Side-chain swaps in a minibinder against a DUF4760 protein

The target is a DUF4760 domain-containing protein from Betaproteobacteria.

Target sequence: MTRPEWIQSAGYVIAAVVAAFSIFSYFYTQKKQRSLDIVKFSLDQHRRLFDDEVLFEILNLIDSEDTEQRKLAAPSMGNKKRKLITFFEEMVLLVRAGYMSEDFALYMFGYYAMQARNNQHFMTDISTDHADFGIFFDFAEQYDQKKEVIKVSRVGITP

Starting binder sequence: DESLLEYARDNKAYYRRKFERLREEILERRRRNRGDPDAVRDADRELARLERRRGRNRRILEGIIAVLEEQEAAEAQ

Here is the predicted structure of the unmutated complex.
């Protein structure tokens, strides 16, 4: 190989390495951005749980004394309670679609789902048929099973 | 642009202010009704409930903030 051919070959190798690094850097940046978007979305949903007047009212009643909790059994509360159940089921469906990790969803929302599921006044007039709200029941049960070991995972909120 | 860490810290501050406002409302009601033992007991139960919710909410956000801080430190080197 002549000296000019050696220089051209070295240049082609350097260009290939630069191109490979640029491609890797681009995909790494995109993966990191997706993970950050997931965490931001999840923080938004956690805030919604407290900003939505219906959801906040139901959570306040669940945490109240038994005399106040009995209000949850009233027929007028049925749609409000189902709105909270639907909120939790939406979070699980996002997990199944790959937009949120299961452990992160349990960390953010699992306690509240378990509290609702285990409240007899909340469950009044709520269908226990798994076909209707089975996603909610399973989510609350998952939290109850995992609550002692659930922690924010670096994999769950990092790129 | 607001960083994700700044947004998480802003959410923590938002919840702290919300819980502080609720606490002050309960304490004011307690003071107004201090001649009624049942009303005072009800207010004290509400305060205990509020503190448990505040504590859980704070721990969730502190956990997320700690992970985000660790990520920034690792990226710095």
């Amino acid at each position: 190989m002549t000296r000019p051919e050696w220089i051209q070959s070295a240049g082609y190798v350097i260009a290939a390495v630069v191109a490979a690094f640029s491609i890797f850097s681009y995909f790494y940046t995109q993966k990191k951005q997706r993970s950050l978007d997931i965490v931001k979305f999840s923080l938004d949903q956690h805030r919604r749980l407290f900003d939505d007047e219906v959801l906040f009212e139901i959570l306040n009643l669940i945490d109240s004394e038994d005399t106040e909790q009995r209000k949850l059994a009233a027929p007028s509360m049925g749609n409000k309670k189902r709105k909270l159940i639907t909120f939790f089921e939406e979070m699980v469906l996002l997990v199944r679609a790959g937009y949120m990790s299961e452990d992160f969803a349990l960390y953010m929302f699992g306690y509240y789902a378990m509290q609702a599921r285990n409240n007899q006044h909340f469950m009044t007039d709520i269908s226990t048929d798994h076909a209707d709200f089975g996603i909610f029941f399973d989510f609350a049960e998952q939290y109850d099973q995992k609550k002692e070991v659930i922690k924010v995972s670096r994999v769950g909120i990092t790129p | 642009d607001e960083s994700l860490l700044e947004y998480a810290r802003d959410n923590k501050a938002y919840y702290r202010r919300k819980f502080e406002r609720l606490r002050e409302e309960i304490l004011e009601r307690r003071r107004r009704n201090r001649g009624d033992p049942d009303a005072v007991r009800d207010a004290d139960r509400e305060l205990a409930r509020l503190e448990r919710r505040r504590g859980r909410n704070r721990r969730i956000l502190e956990g997320i903030i700690a992970v985000l801080e660790e990520q920034e430190a690792a990226e710095a080197q």

Nothing here is measured in a lab: every structure is a prediction, and every effect is judged from the computed interface.

1. The first design makes the swap L61->V in the binder's second helix, where leucine only grazes target L43. The predicted interaction with the target benefits greatly, and this design becomes the incumbent, the one the next swap builds on. Valine itself just brushes target H46, but binder Y14 and K18 now reach target F50, and binder N57 hydrogen-bonds to target Y112. The smaller side chain probably helps indirectly, by letting the helices settle differently.

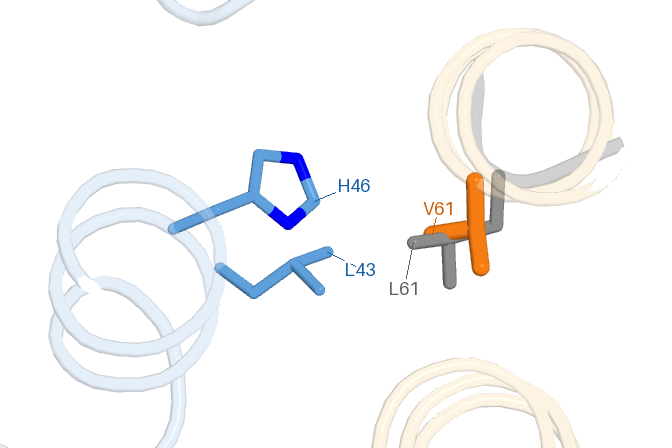
L61->V near target L43 and H46, with the old side chain in gray, the new one in orange and target residues in blue. Dashes in these pictures mark polar contacts in a single prediction; a bond that most other predictions lack is treated as absent in the text.

2. L4->M/Y15->E changes the first helix. L4 lies against target L36, V39 and K40, while Y15 covers target H46, R47 and F50, hydrogen-bonding to H46 and the R47 backbone. If this pair is applied, binding is expected to go down sharply. Methionine loses K40, and glutamate keeps only a hydrogen bond to H46. Losing the broad aromatic ring is a plausible cause, though the two swaps are not separated.

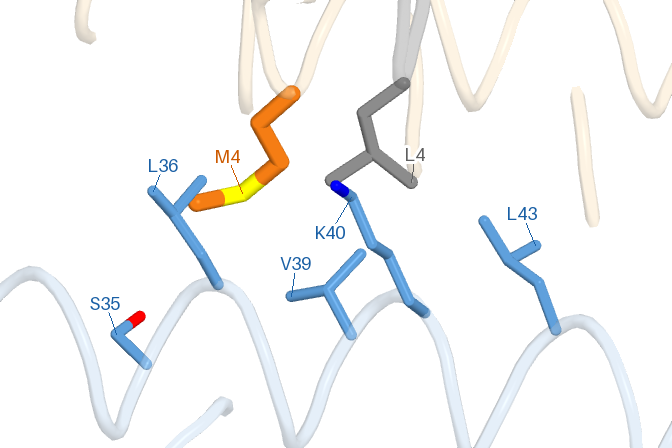
L4->M among target S35, L36, V39, K40 and L43.

3. I64->Y/V67->I enlarges two residues of the second helix. I64 sits among target L43, F104, Y107 and M108, and V67 touches target V152. In predicted binding, the pair leaves the binder far inferior to the incumbent. Tyrosine retains only L43 and F104, isoleucine shifts to target I157, and the backbone hydrogen bond from binder I60 to target Y107 disappears. The ring may be too large for this hydrophobic patch, although position 67 could contribute.

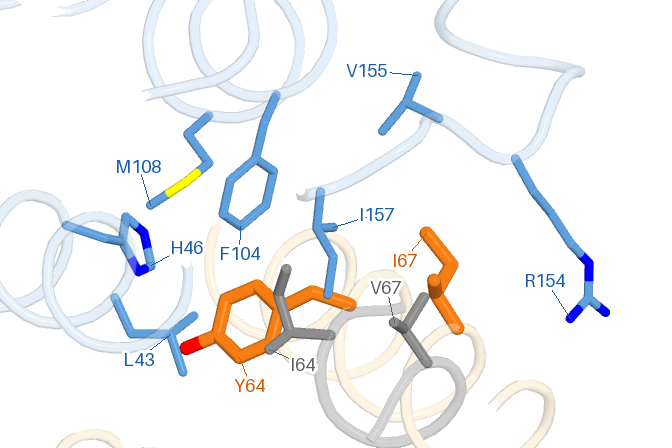
I64->Y/V67->I with surrounding target residues, including L43, F104, M108 and I157.

4. L4->A trims the leucine that meets target L36, V39 and K40. For this variant, the computed strength of binding shrinks. Alanine reaches only L36, and farther along the helix, binder D10 and N11 lose their polar links to target R47. A methyl group seems to cover too little of this surface, which includes the aliphatic stem of K40.

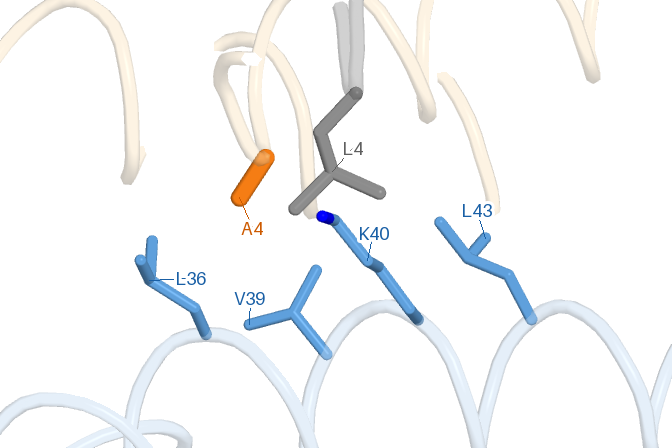
L4->A beside target L36, V39, K40 and L43.

5. Y14->T/L68->M alters both helices. Y14 rests on target R47 and F50 and hydrogen-bonds to D51, while L68 touches target V39. The modelled interaction suffers badly. Methionine still meets V39, but threonine offers only a hydrogen bond to R47, and binder I60 and I64 lose contacts with target Y107. Suspicion falls mainly on threonine, which is too short to span the tyrosine's site, but neither swap is tested alone.

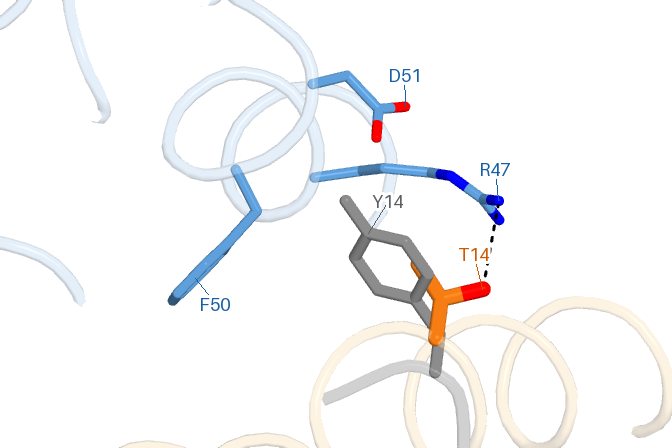
Y14->T opposite target R47, F50 and D51.

6. Y7->H/N11->L changes adjacent turns of the first helix. Y7 contacts target K40, L43 and D44, with a hydrogen bond to D44, and N11 hydrogen-bonds to target R47. With both applied, predicted binding goes up, and the design becomes the incumbent. Histidine preserves the D44 bond, while leucine lies against L43 and R47. Nonpolar contact along the arginine's stem may be worth more than the lost hydrogen bond, but this design cannot divide the credit.

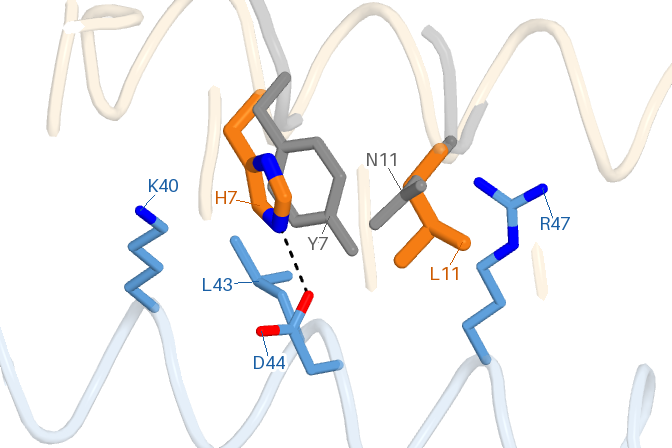
Y7->H/N11->L along target K40, L43, D44 and R47.

7. In H7->Q/N57->L, the histidine being replaced touches target K40 and L43 and bonds to D44. N57, on the second helix, touches target F50 and bonds to Y112. The pair is predicted to make the binder much inferior to the incumbent. The binder can no longer be placed reliably on the target, so there are no new contacts to interpret and no way to blame one swap.

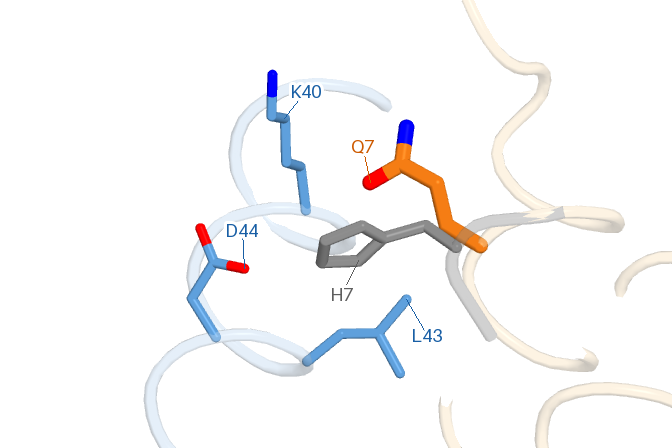
H7->Q with target K40, L43 and D44.

8. R53->Q removes a charge from the second helix, where arginine hydrogen-bonds to target N60 and forms a salt bridge with D63. The predicted strength of binding grows, making this the incumbent. Glutamine hydrogen-bonds to both partners, and binder R49 moves from target S64 and E65 onto N60. A shorter, neutral amide may satisfy the same groups while easing the crowding among the binder's arginines.

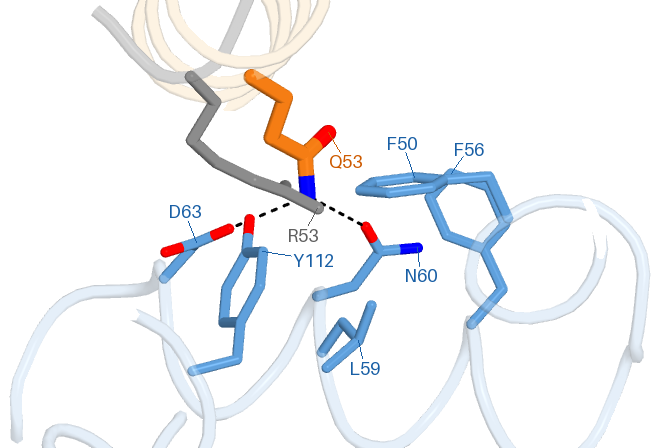
R53->Q with nearby target residues, including F56, N60 and D63.

9. Q53->L puts a nonpolar residue of similar size in place of the glutamine bonded to target N60 and D63. The computed interaction suffers heavily. Leucine touches target F56 and N60 but makes neither hydrogen bond, and binder R56 loses its bonds to target Y111 and Y112. The position apparently supports a polar network that added hydrophobic contact cannot replace.

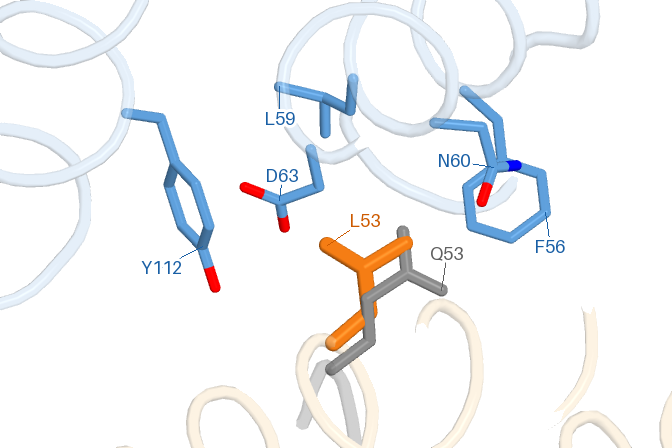
Q53->L among target F56, L59, N60, D63 and Y112.

10. N57->L/I60->V lies in the middle of the interface. N57 now contacts target H46 and F50, while I60 contacts target H46 and Y107 and makes a backbone hydrogen bond to the latter. If both swaps are applied, binding is predicted to go down. Leucine keeps F50 and valine keeps Y107, but both let go of H46. Uncovering that histidine is a likely cost, and either swap could be responsible.

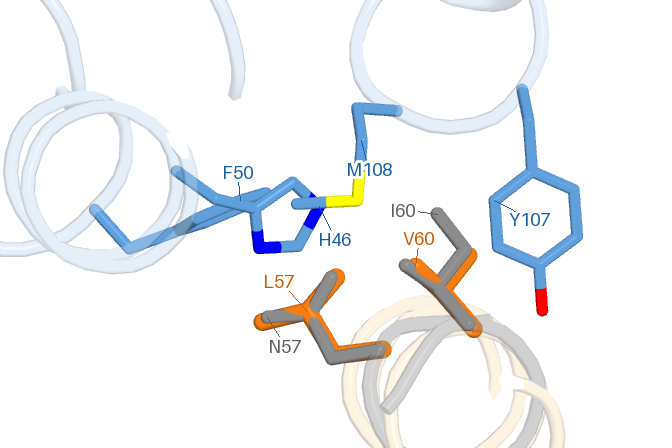
N57->L/I60->V near target H46, F50, Y107 and M108.

11. Y15->S removes the first-helix ring that lies across target H46, R47 and F50 and hydrogen-bonds to the first two. In modelled binding, this leaves the binder far below the incumbent. Serine makes no lasting contact with the target. It still has a hydroxyl, so what matters is presumably the ring's surface and reach, which also fits the earlier design containing Y15->E.

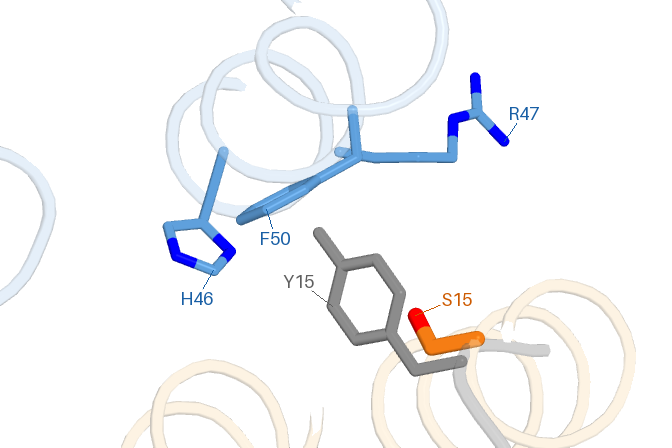
Y15->S opposite target H46, R47 and F50.

12. Y14->R/L22->F changes two first-helix residues. Y14 lies against target R47 and D51, bonding to D51, and L22 touches target F56. For this variant, the expected strength of binding shrinks considerably. Phenylalanine still meets F56, and arginine gains a salt bridge with D51 but brings its positive charge close to R47. Repulsion may outweigh the new bridge, although the extra bulk at position 22 cannot be ruled out.

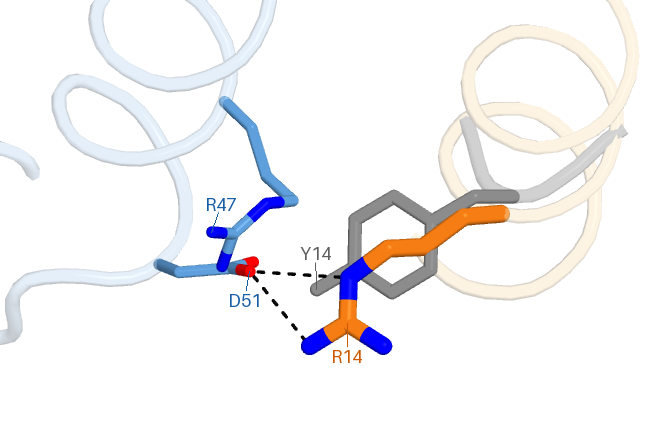
Y14->R beside target R47 and D51.

13. H7->Y restores the original tyrosine where histidine touches target K40 and L43 and bonds to D44. The predicted interaction suffers. Since L11 stays in place, histidine evidently has an advantage of its own in this background. The contacts do not explain why: tyrosine has the same partners, and the only contact lost is a distant one between binder K18 and target F56.

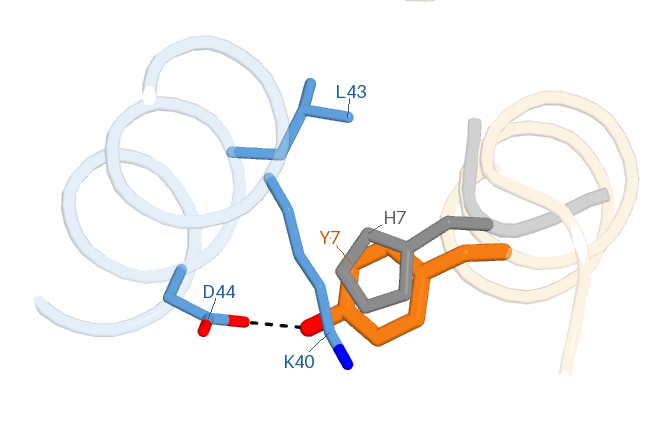
H7->Y against target K40, L43 and D44.

14. R49->G deletes a second-helix side chain that lies along target N60 and D63 and hydrogen-bonds to N60. With this swap applied, computed binding goes down steeply. Glycine barely reaches D63, and binder N57 slips off target H46. The missing arginine contacts probably matter, and glycine's flexibility may also weaken the helix.

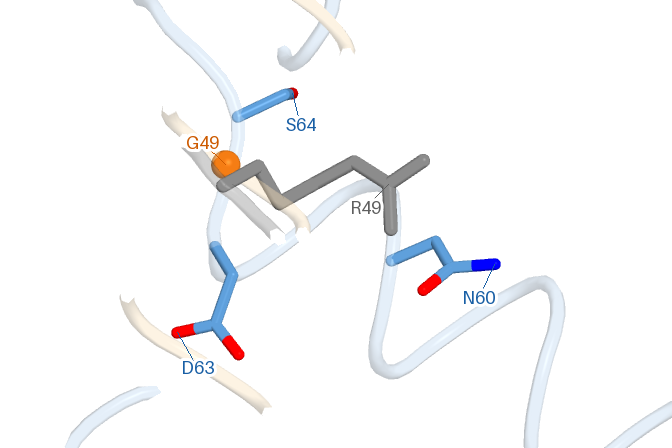
R49->G near target N60, D63 and S64.

15. R45->P/I64->H changes two distant sites on the second helix. R45 forms a salt bridge with target E65, and I64 nestles against target F104, Y107 and M108. The pair is expected to make the binder far inferior to the incumbent. Proline loses the bridge. Histidine keeps the isoleucine's neighbours and adds target L43, but binder I60 loses its backbone bond to Y107. Either a proline within a helix or a polar ring in a hydrophobic patch could account for this.

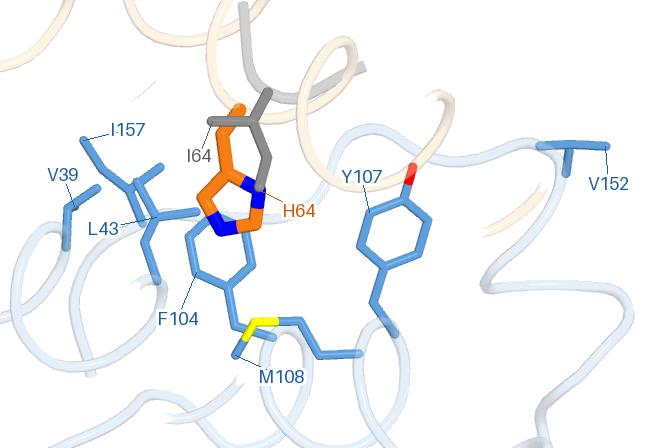
I64->H with surrounding target residues, including L43, F104, Y107 and M108.

16. L4->P/Q71->I acts near the two ends of the chain. L4 contacts target L36, V39 and K40, and Q71 hydrogen-bonds to the backbone of target I157. The modelled strength of binding grows, and the design becomes the incumbent. Isoleucine leans on target R154, while proline holds L36 and K40, the latter a contact that alanine and methionine both lose. Proline is generally well tolerated in a helix's first turn, which may apply here, but the gain could come from either swap.

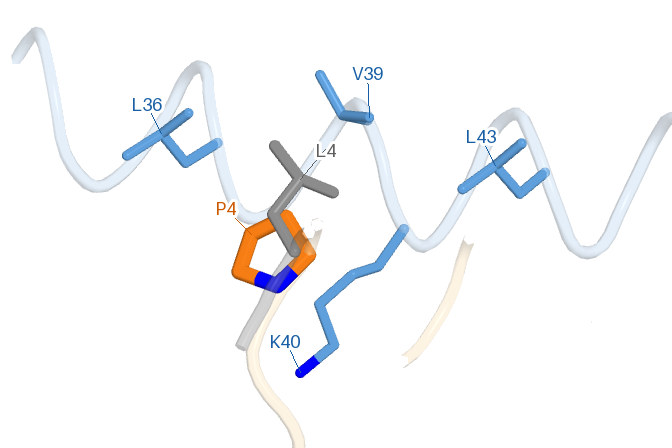
L4->P beside target L36, V39, K40 and L43.

17. I64->V takes one carbon from the side chain that meets target F104, Y107 and M108. The predicted interaction is essentially unaffected, and the incumbent stays. Valine lightly brushes those residues along with target V39, L43, V152 and I157, and binder I60 picks up M108. A compact, branched aliphatic residue seems sufficient, perhaps because its neighbour takes up the slack.

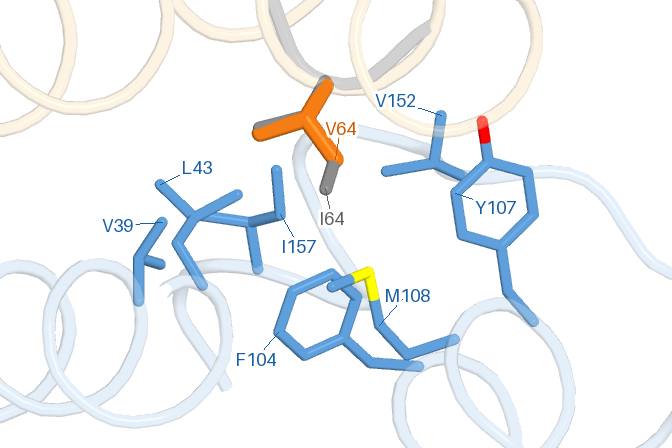
I64->V among target V39, L43, F104, Y107, M108, V152 and I157.

18. R56->L/I60->Y alters successive turns of the second helix. R56 forms a salt bridge with target D63 and hydrogen-bonds to Y111 and Y112, while I60 contacts target H46 and Y107. If the pair is applied, binding is predicted to go down. Leucine keeps only nonpolar contact with Y111. Tyrosine spreads over target Y107, M108 and Y112 but loses H46 and the backbone bond to Y107. The added surface probably fails to repay the lost polar bonds, though each swap's share is unknown.

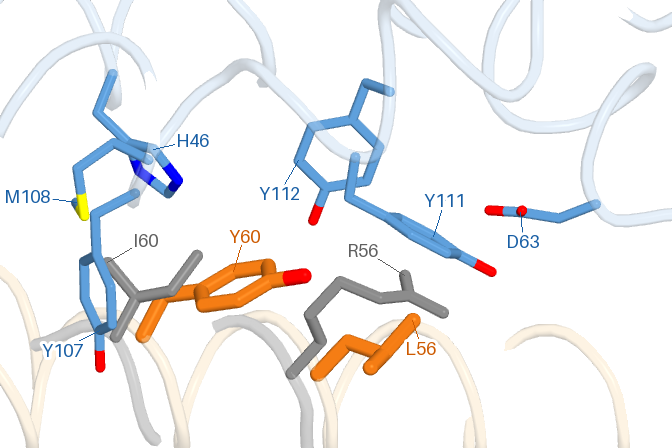
R56->L/I60->Y with target H46, D63, Y107, M108, Y111 and Y112.

The best overall is design 16, which carries L4->P/Y7->H/N11->L/R53->Q/L61->V/Q71->I. Its interface is confidently modelled, and it is predicted to bind far better than the starting design.

Final binder sequence: DESPLEHARDLKAYYRRKFERLREEILERRRRNRGDPDAVRDADRELARLERQRGRNRRIVEGIIAVLEEIEAAEAQ

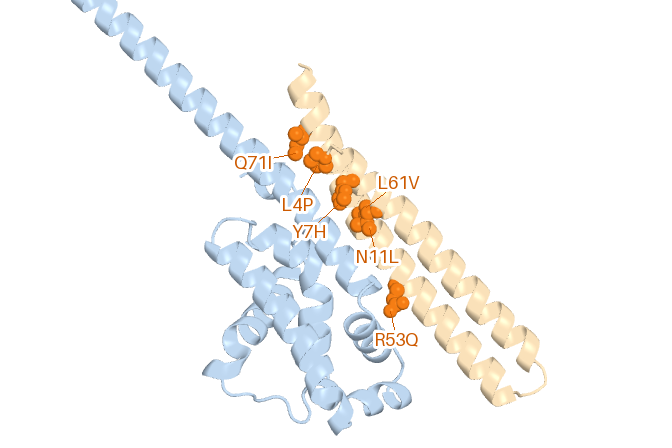
The whole final complex, with the target in pale blue, the binder in pale orange and side chains that differ from the start as orange spheres.

On the binder's first helix, the predictions favor tyrosines at 14 and 15, covering target H46, R47, F50 and D51 with both ring surface and hydrogen bonds. The evidence is direct for Y15 and comes from paired swaps for Y14. Histidine is preferred to tyrosine at 7, facing target D44, and leucine at 11 fits against target L43 and R47. Position 4 appears to need a side chain that reaches both L36 and K40 of the target, with P4 and I71 supported only as a pair.

On the second helix, the predictions favor polar side chains opposite target N60, D63, Y111 and Y112: arginine at 49, glutamine at 53 and probably arginine at 56. Binder N57 and I60 seem worth keeping against target H46. Beyond them, compact aliphatic residues fare best, with valine at 61 and isoleucine or valine at 64, the latter position facing target F104, Y107 and M108.

The predictions disfavor cutting positions 4, 15 or 49 down to very small residues, and putting leucine at 53. Paired swaps also caution against rings at 64, proline well inside a helix, and a positive charge beside target R47. Extra contacts or a salt bridge do not guarantee better predicted binding, so each swap is best judged together with what it does to its neighbours.